Target, CTP synthase from Bifidobacterium: MSENGGESLARAVMIEAGFEVPQLQRVFVDPRNPREWYRVDFVWAFPGGYTVVAEYDGMAKYVNPTMTGRRTIQAVVNQQSERERKLYAWGVSKIVRIGYDDVVRRQPLIDKLDDAGIPRGV

Starting nanobody, numbered sequentially along the chain: QVQLVESGGGLVQAGGSLRLSCAASGFTSDNLVEYWYRQAPGKEREWVAAIQDPVSYARYADSVKGRFTISRDNAKNTVYLQMNSLKPEDTAVYYCNVIDFTPDDEMEEYWGQGTQVTVSA

The two are predicted to dock like this:
Amino acid sequence: MSENGGESLARAVMIEAGFEVPQLQRVFVDPRNPREWYRVDFVWAFPGGYTVVAEYDGMAKYVNPTMTGRRTIQAVVNQQSERERKLYAWGVSKIVRIGYDDVVRRQPLIDKLDDAGIPRGV
Amino acid sequence: QVQLVESGGGLVQAGGSLRLSCAASGFTSDNLVEYWYRQAPGKEREWVAAIQDPVSYARYADSVKGRFTISRDNAKNTVYLQMNSLKPEDTAVYYCNVIDFTPDDEMEEYWGQGTQVTVSA
């Protein structure tokens, strides 16, 4: 399953389960360095500043055009950890990682979003 | 044409308040991040506050936390900086800065002309 297909299926599960509709493809930026930013798949922003990000299948989202080299498994893990650290520093309260099994099985994704506190109208 | 117009600056006594406005026009993206910077005579330009629509989170420099509030009125396409408990060291030209993240992953940066804030002792 491609990442675009997984994102679309994840959104379909969210809609079917009655979760509040997320904002899509939003950008988070370093407040002191606007050249450092990440685009995320799903965002819920709640009153009081509670902000949840969800992303499908774990690969870091890069907007730096100089990132062209070959990656190892450890480099990918390090980049994802650094991405998440920055997102937390930039105002994100919770990050939900959505994997292939979460989308295919549906209930694990529902559980993760429930645990993150995303409202449902069911 | 993208335009940013700051207003609301002026002369105020220490302890007073001002509200700066930055009216934006000509943007085609909904992924905007708005900043306020300031520059005092003989100093480098420094970051003051940032806000991002529609996530609506706000961040502040340590020197202004608790005194300044950034906010956005989406209907007017305007960003505000409410400045309370002003001090002489807040005297500077204040600049509105907008970063537009286009759908093709380009980053475009725009600056206003600046508005003077002067805080007298």

All structures and binding effects here were computed, and none was measured experimentally.

## Mutant 1: D53E and V55T

In the binder's CDR2, Asp53 hydrogen-bonded through its backbone to target Arg26, while Val55 grazed target Gln23 and Ala45. Together, D53E and V55T left predicted affinity about unchanged, and neither was kept. Glu53 retained the bond, as expected for a backbone interaction, and Thr55 settled against target Phe28 and Thr51 without evident benefit.

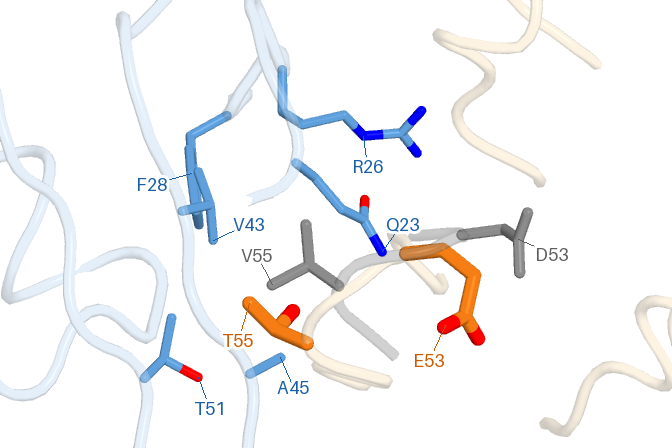
D53E and V55T near target Arg26, Phe28 and Thr51, with old side chains gray, new ones orange and target residues blue. Only one of the repeated predictions is pictured each time, with dashes for its possible hydrogen bonds; the discussion ignores those that don't recur across predictions.

## Mutant 2: I99F and F101V

In CDR3, Ile99 rested on target Pro34, and Phe101 on target Val27 and Trp37. The I99F and F101V pair was flagged as probably looser than the running best and was dropped. No reliable pose emerged. Valine may have been too short to replace the ring at 101, though the two mutations were not separated.

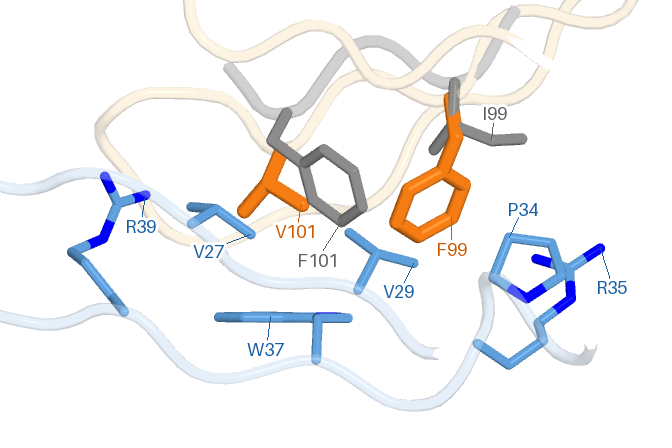
I99F and F101V beside target Val27, Pro34 and Trp37.

## Mutant 3: D30N and Y57R

The backbone of CDR1 Asp30 bonded to target Arg26, and CDR2 Tyr57 lay against target Phe28 and Trp90. Once D30N and Y57R were made, the modelled interaction was roughly preserved, so the running best stood. Asn30 kept the backbone bond, while Arg57 found no stable partner. The tyrosine's packing seemed dispensable in this design.

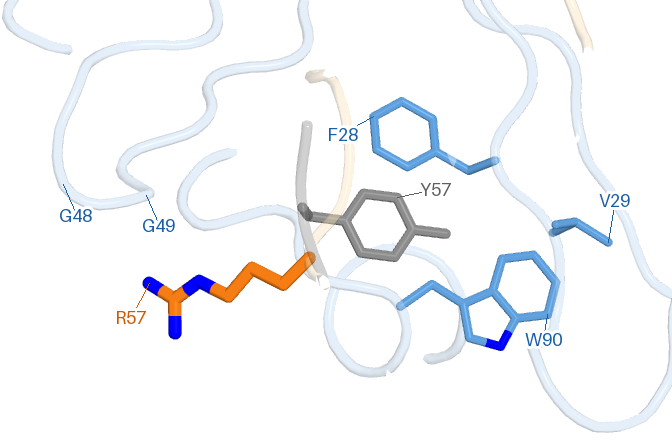
Y57R near target Phe28 and Trp90.

## Mutant 4: N31M and V55Y

CDR1 Asn31 hydrogen-bonded to the target backbone at Gln25 and Val27 and lay against target Arg26 and Val27, whereas binder Val55 made only glancing contact. Relative to the running best, N31M with V55Y greatly weakened the predicted association and was discarded. The binder could not be placed with confidence. Methionine cannot reproduce the amide's hydrogen bonds, and tyrosine may have crowded position 55. Either could have been responsible.

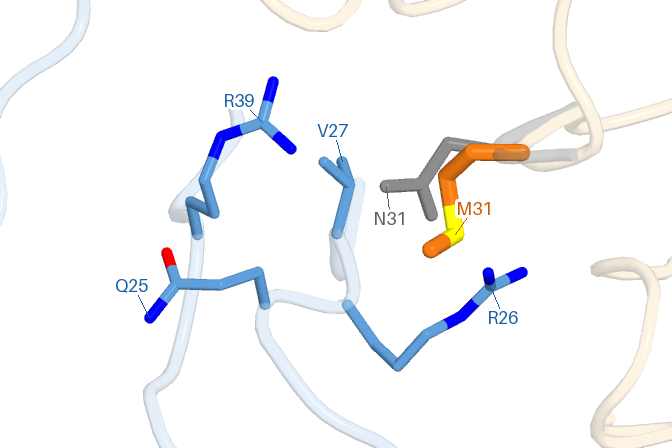
N31M superimposed on the earlier pose, with target Gln25, Arg26 and Val27.

## Mutant 5: Y57Q and I99N

Binder Tyr57 contacted target Phe28 and Trp90, and binder Ile99 contacted target Pro34. In the modelled complex, the Y57Q and I99N variant bound about as favorably as the running best, which stayed in place. Gln57 only brushed target Trp90 and Gly91, and Asn99 still reached Pro34. Neither site appeared to need a hydrophobic side chain at this stage.

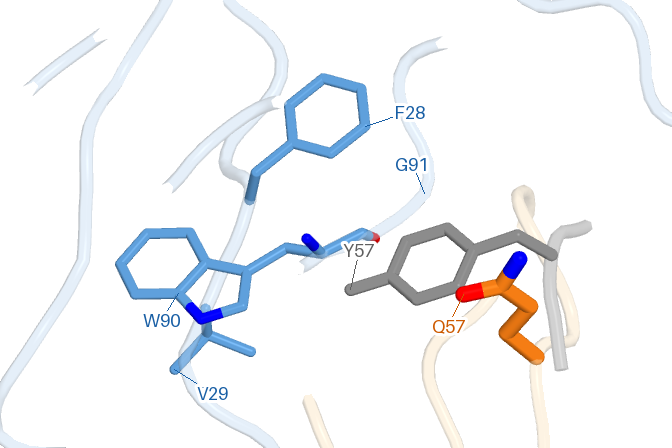
Y57Q near target Phe28, Trp90 and Gly91.

## Mutant 6: N31D

N31D put a carboxylate in place of the binder amide that bonded to the target backbone at Gln25 and Val27. It lowered predicted affinity and was not kept. The pose became uncertain. Aspartate has nearly the shape of asparagine, but its side chain cannot donate a hydrogen bond, which this target strand probably required.

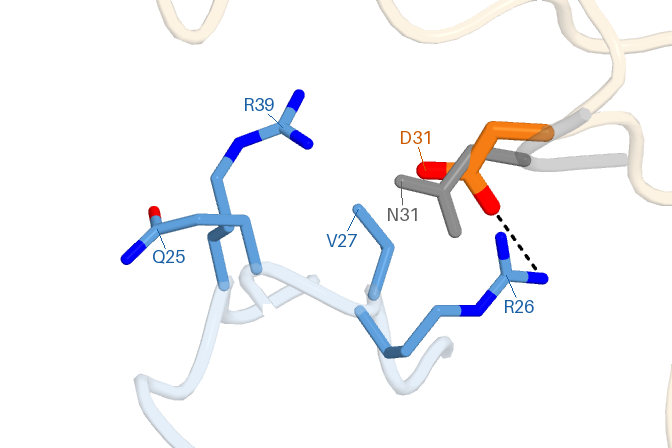
N31D beside target Gln25, Arg26 and Val27.

## Mutant 7: Y35H

CDR1 Tyr35 sat against target Pro31 and Pro34. Y35H was flagged as probably looser than the running best and was set aside. No dependable pose was found. Aromatic rings pack well on proline, and the smaller, more polar histidine may have covered this target loop less effectively.

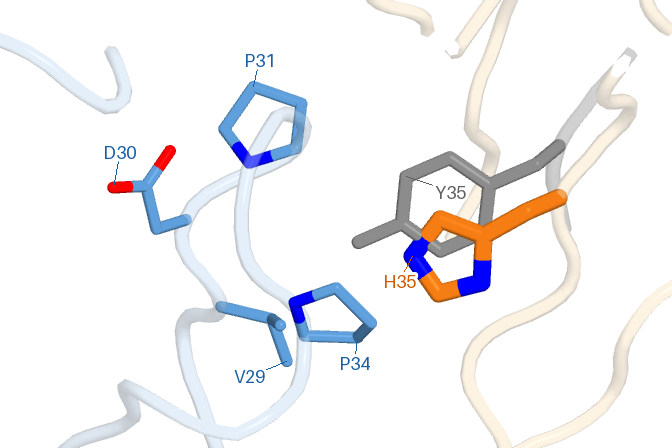
Y35H next to target Pro31 and Pro34.

## Mutant 8: F101L

Binder Phe101 lay across target Val27 and Trp37. Once F101L was made, the predicted interaction was severely undermined, and the mutation was dropped. The model gave no trustworthy pose. Since leucine is also hydrophobic, this single change suggested that the site needed the breadth and flat face of an aromatic ring.

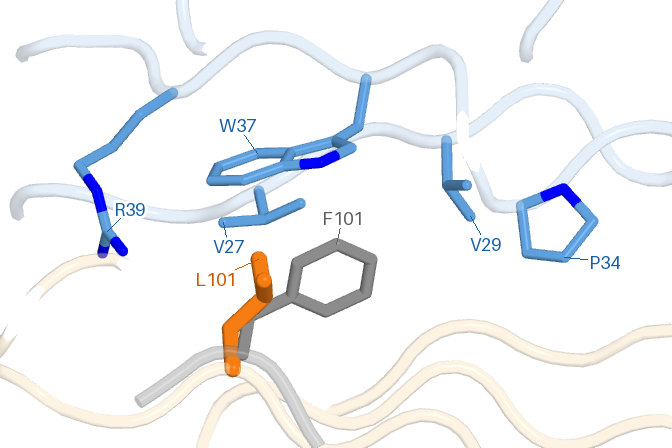
F101L superimposed on the earlier pose, with target Val27 and Trp37.

## Mutant 9: F101N and M107F

Two CDR3 residues shared target Trp37: Phe101, which also touched target Val27, and Met107, which also touched target Pro34 and Arg35. Relative to the running best, F101N with M107F sharply weakened the computed association, and both were discarded. The pose was unresolved. Losing the ring at 101 could have been enough, so little was learned about position 107.

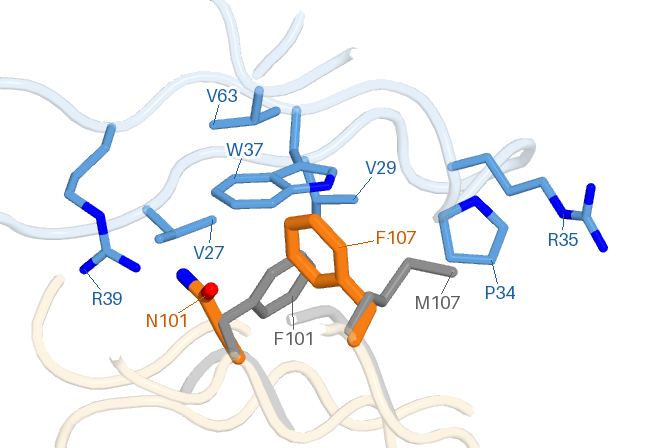
F101N and M107F superimposed on the earlier pose, with target Val27, Pro34, Arg35 and Trp37.

## Mutant 10: P54K

CDR2 Pro54 rested against target Gln23. In the modelled complex, the P54K variant bound more favorably and became the running best.

Lys54 bonded through its backbone to Gln23 and lay along target Arg26, despite their like charges. Binder Val55 gained contact with Arg26, binder Asp53 lost its backbone bond to it, and binder Tyr57 moved from target Phe28 to target Pro31. Replacing proline frees a backbone NH and relaxes the loop, which may have mattered more than lysine's charge.

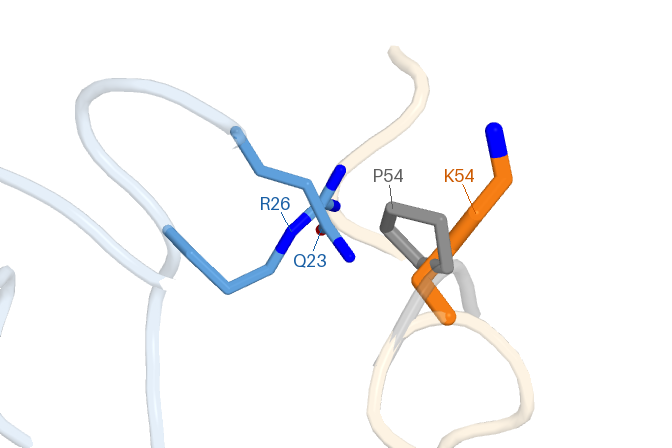
P54K beside target Gln23 and Arg26.

## Mutant 11: R59M and D105E

CDR2 Arg59 touched target Pro31 and bonded to the backbone of target Ala89. CDR3 Asp105 touched target Trp37 and formed a salt bridge with target Arg39. Together, R59M and D105E lowered predicted affinity and were not kept.

Both new residues retained the packing, but the hydrogen bond and salt bridge disappeared. Binder Asn31 also lost its contact with target Arg26 and its bond to target Val27, and binder Ala50 left Pro31. The lost polar interactions probably contributed, in unknown shares.

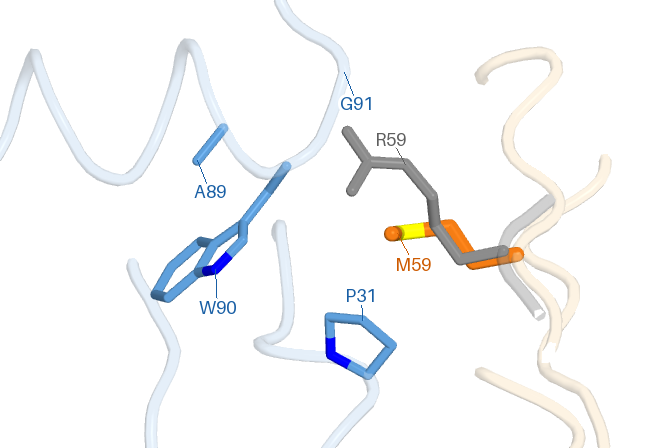
R59M near target Pro31 and Ala89.

## Mutant 12: V55W and E109R

Binder Val55 now lay against target Arg26 and Phe28, and CDR3 Glu109 formed a salt bridge with target Arg35. The V55W and E109R pair was flagged as probably much looser than the running best and was dropped. No credible pose remained. Tryptophan may have been too bulky, and Arg109 would have turned an attraction into a repulsion.

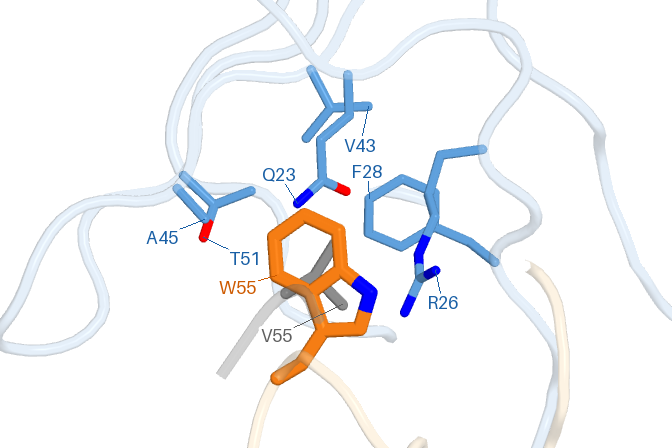
V55W near target Arg26 and Phe28.

## Mutant 13: Y35L and F101N

Binder Tyr35 covered target Pro31 and Pro34 and bonded to the backbone of target Asp30. Binder Phe101 covered target Val27, Val29 and Trp37. Once Y35L and F101N were made, the modelled interaction was heavily undermined, and neither was retained. The binder had no well-defined placement, plausibly because it had lost two rings that each seemed important when mutated alone.

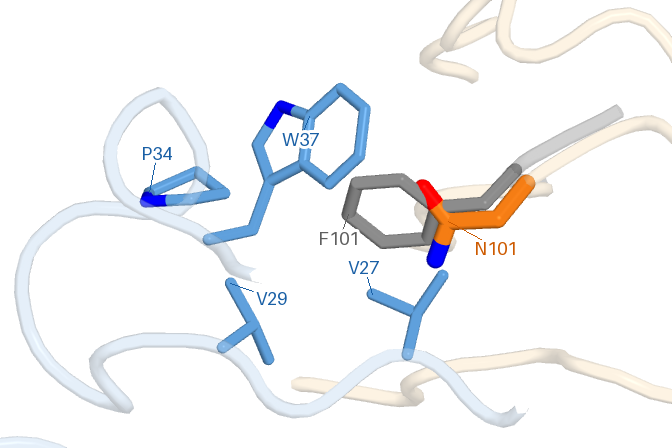
F101N superimposed on the earlier pose, with target Val27, Val29 and Trp37.

## Mutant 14: Q52F and V55I

In CDR2, Gln52 bonded to the backbone of target Val27, and Val55 touched target Arg26 and Phe28. Relative to the running best, Q52F with V55I greatly weakened the predicted association and was discarded. The pose was unreliable. Phenylalanine's inability to make the glutamine's hydrogen bond was a likelier cause than one extra carbon at 55, although neither mutation was tested alone.

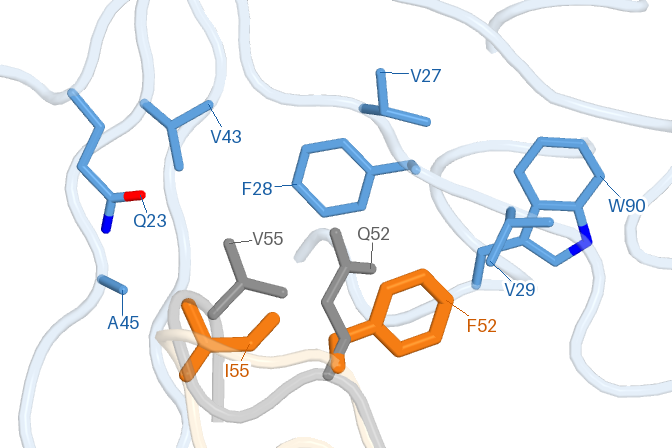
Q52F and V55I superimposed on the earlier pose, with target Val27 and Phe28.

## Mutant 15: Y57Q

In the running best, binder Tyr57 lay against target Pro31, Trp90 and Gly91. The Y57Q variant was modelled as binding far less favorably and was not kept. It yielded no convincing pose. The same mutation had been tolerated alongside I99N before P54K, so its effect appeared to depend on the surrounding sequence, perhaps through the shift in CDR2.

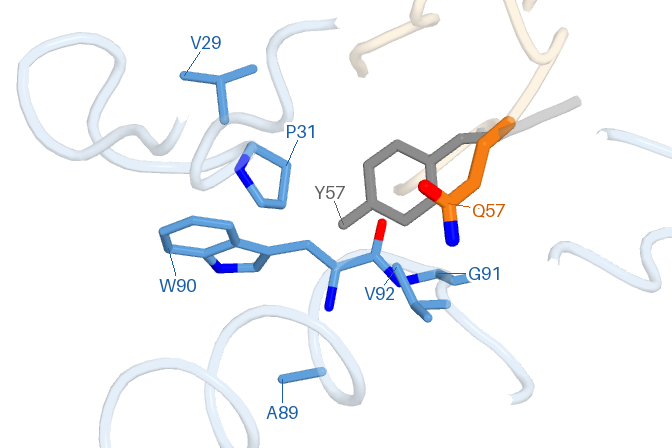
Y57Q superimposed on the earlier pose, with target Pro31, Trp90 and Gly91.

## Mutant 16: P103D

CDR3 Pro103 only grazed target Arg39. P103D lowered predicted affinity by a large margin and was dropped. No pose could be assigned confidently, and so faint a contact did not explain the loss. The proline may have held CDR3 in shape for its neighbors.

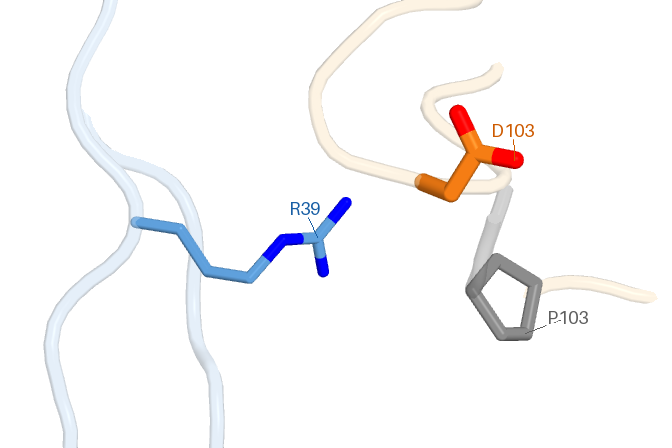
P103D near target Arg39.

## Mutant 17: V55I and I99F

Binder Val55 touched target Arg26 and Phe28, and binder Ile99 touched target Pro34. The V55I and I99F pair was flagged as probably tighter and became the running best.

Both new residues kept the same partners. Binder Tyr35 switched its hydrogen bond from the backbone of target Asp30 to that of target Pro31, while framework Trp47 lost its bond and packing with Pro31. The larger side chains may have filled the interface better, though neither could be credited alone. The result also pointed to F101V and Q52F as the likely problems in mutants 2 and 14.

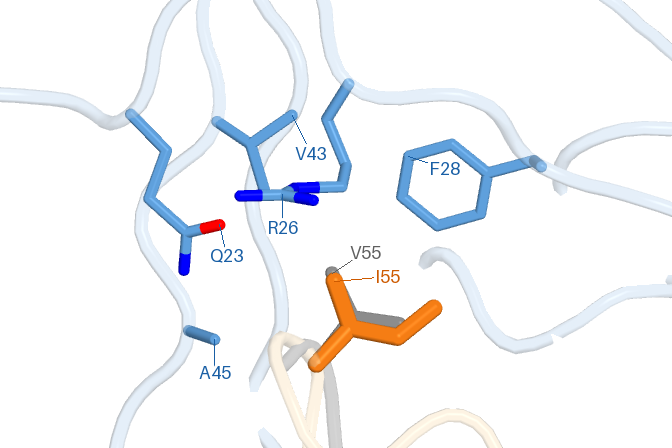
V55I beside target Arg26 and Phe28.

## Mutant 18: Y57Q and F101Y

Binder Tyr57 contacted target Pro31, Trp90 and Gly91, and binder Phe101 contacted target Val27, Val29 and Trp37. Once Y57Q and F101Y were made, the predicted interaction was strengthened, and both were carried forward.

Tyr101 kept the ring's packing and added a hydrogen bond to the backbone of target Pro34. Gln57 and binder Arg59 both bonded to the backbone of Trp90, and binder Ile55 gained contact with target Ala45. These additions plausibly explained the gain, but the two mutations' shares were unknown, and Y57Q alone had fared poorly in an earlier background.

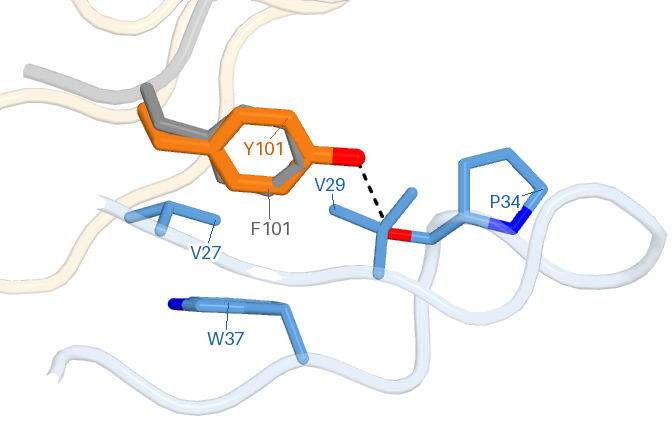
F101Y among target Val27, Val29, Pro34 and Trp37.

## The final design

Mutant 18 was the best overall, carrying P54K, V55I, Y57Q, I99F and F101Y. It was predicted to bind far better than the starting nanobody, with a confidently modelled interface.

Final sequence: QVQLVESGGGLVQAGGSLRLSCAASGFTSDNLVEYWYRQAPGKEREWVAAIQDKISQARYADSVKGRFTISRDNAKNTVYLQMNSLKPEDTAVYYCNVFDYTPDDEMEEYWGQGTQVTVSA

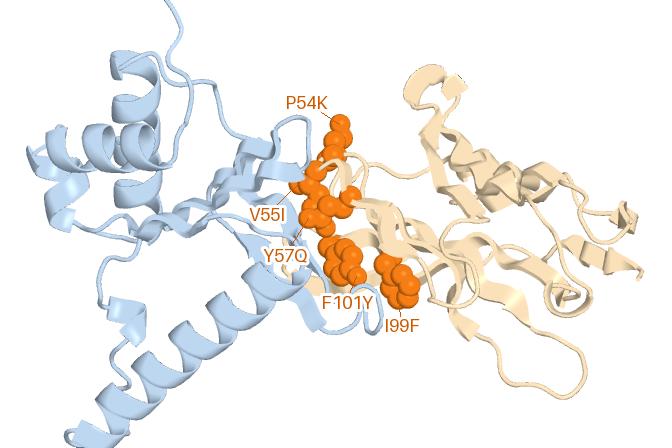
The whole final complex, with the target pale blue, the binder pale orange and side chains that differ from the start as orange spheres.

## What the target wants

The predictions favored aromatic rings over the target's Val27 to Trp37 stretch. Binder position 101 needed phenylalanine or tyrosine against target Val27, Val29 and Trp37, and position 35 did best with tyrosine against the two target prolines. Position 99 was more permissive, ending as phenylalanine.

They also favored amides at binder positions 31 and 52, bonded to the target strand at Gln25 and Val27. In CDR2, the best design had lysine replacing proline at 54, a mid-sized hydrophobe at 55, and Gln57 and Arg59 bonded to the backbone of target Trp90, though the value of Gln57 depended on context. Binder Asp30, Asp105 and Glu109 paired with target Arg26, Arg39 and Arg35 respectively, although none of these salt bridges was tested alone.

The predictions argued against non-aromatic residues at binder position 101, a smaller side chain at 35, and aspartate at 31 or in place of Pro103. On evidence from paired mutations only, they also disfavored phenylalanine at 52, bulky aromatics at 55, and removing the polar interactions at 59, 105 and 109.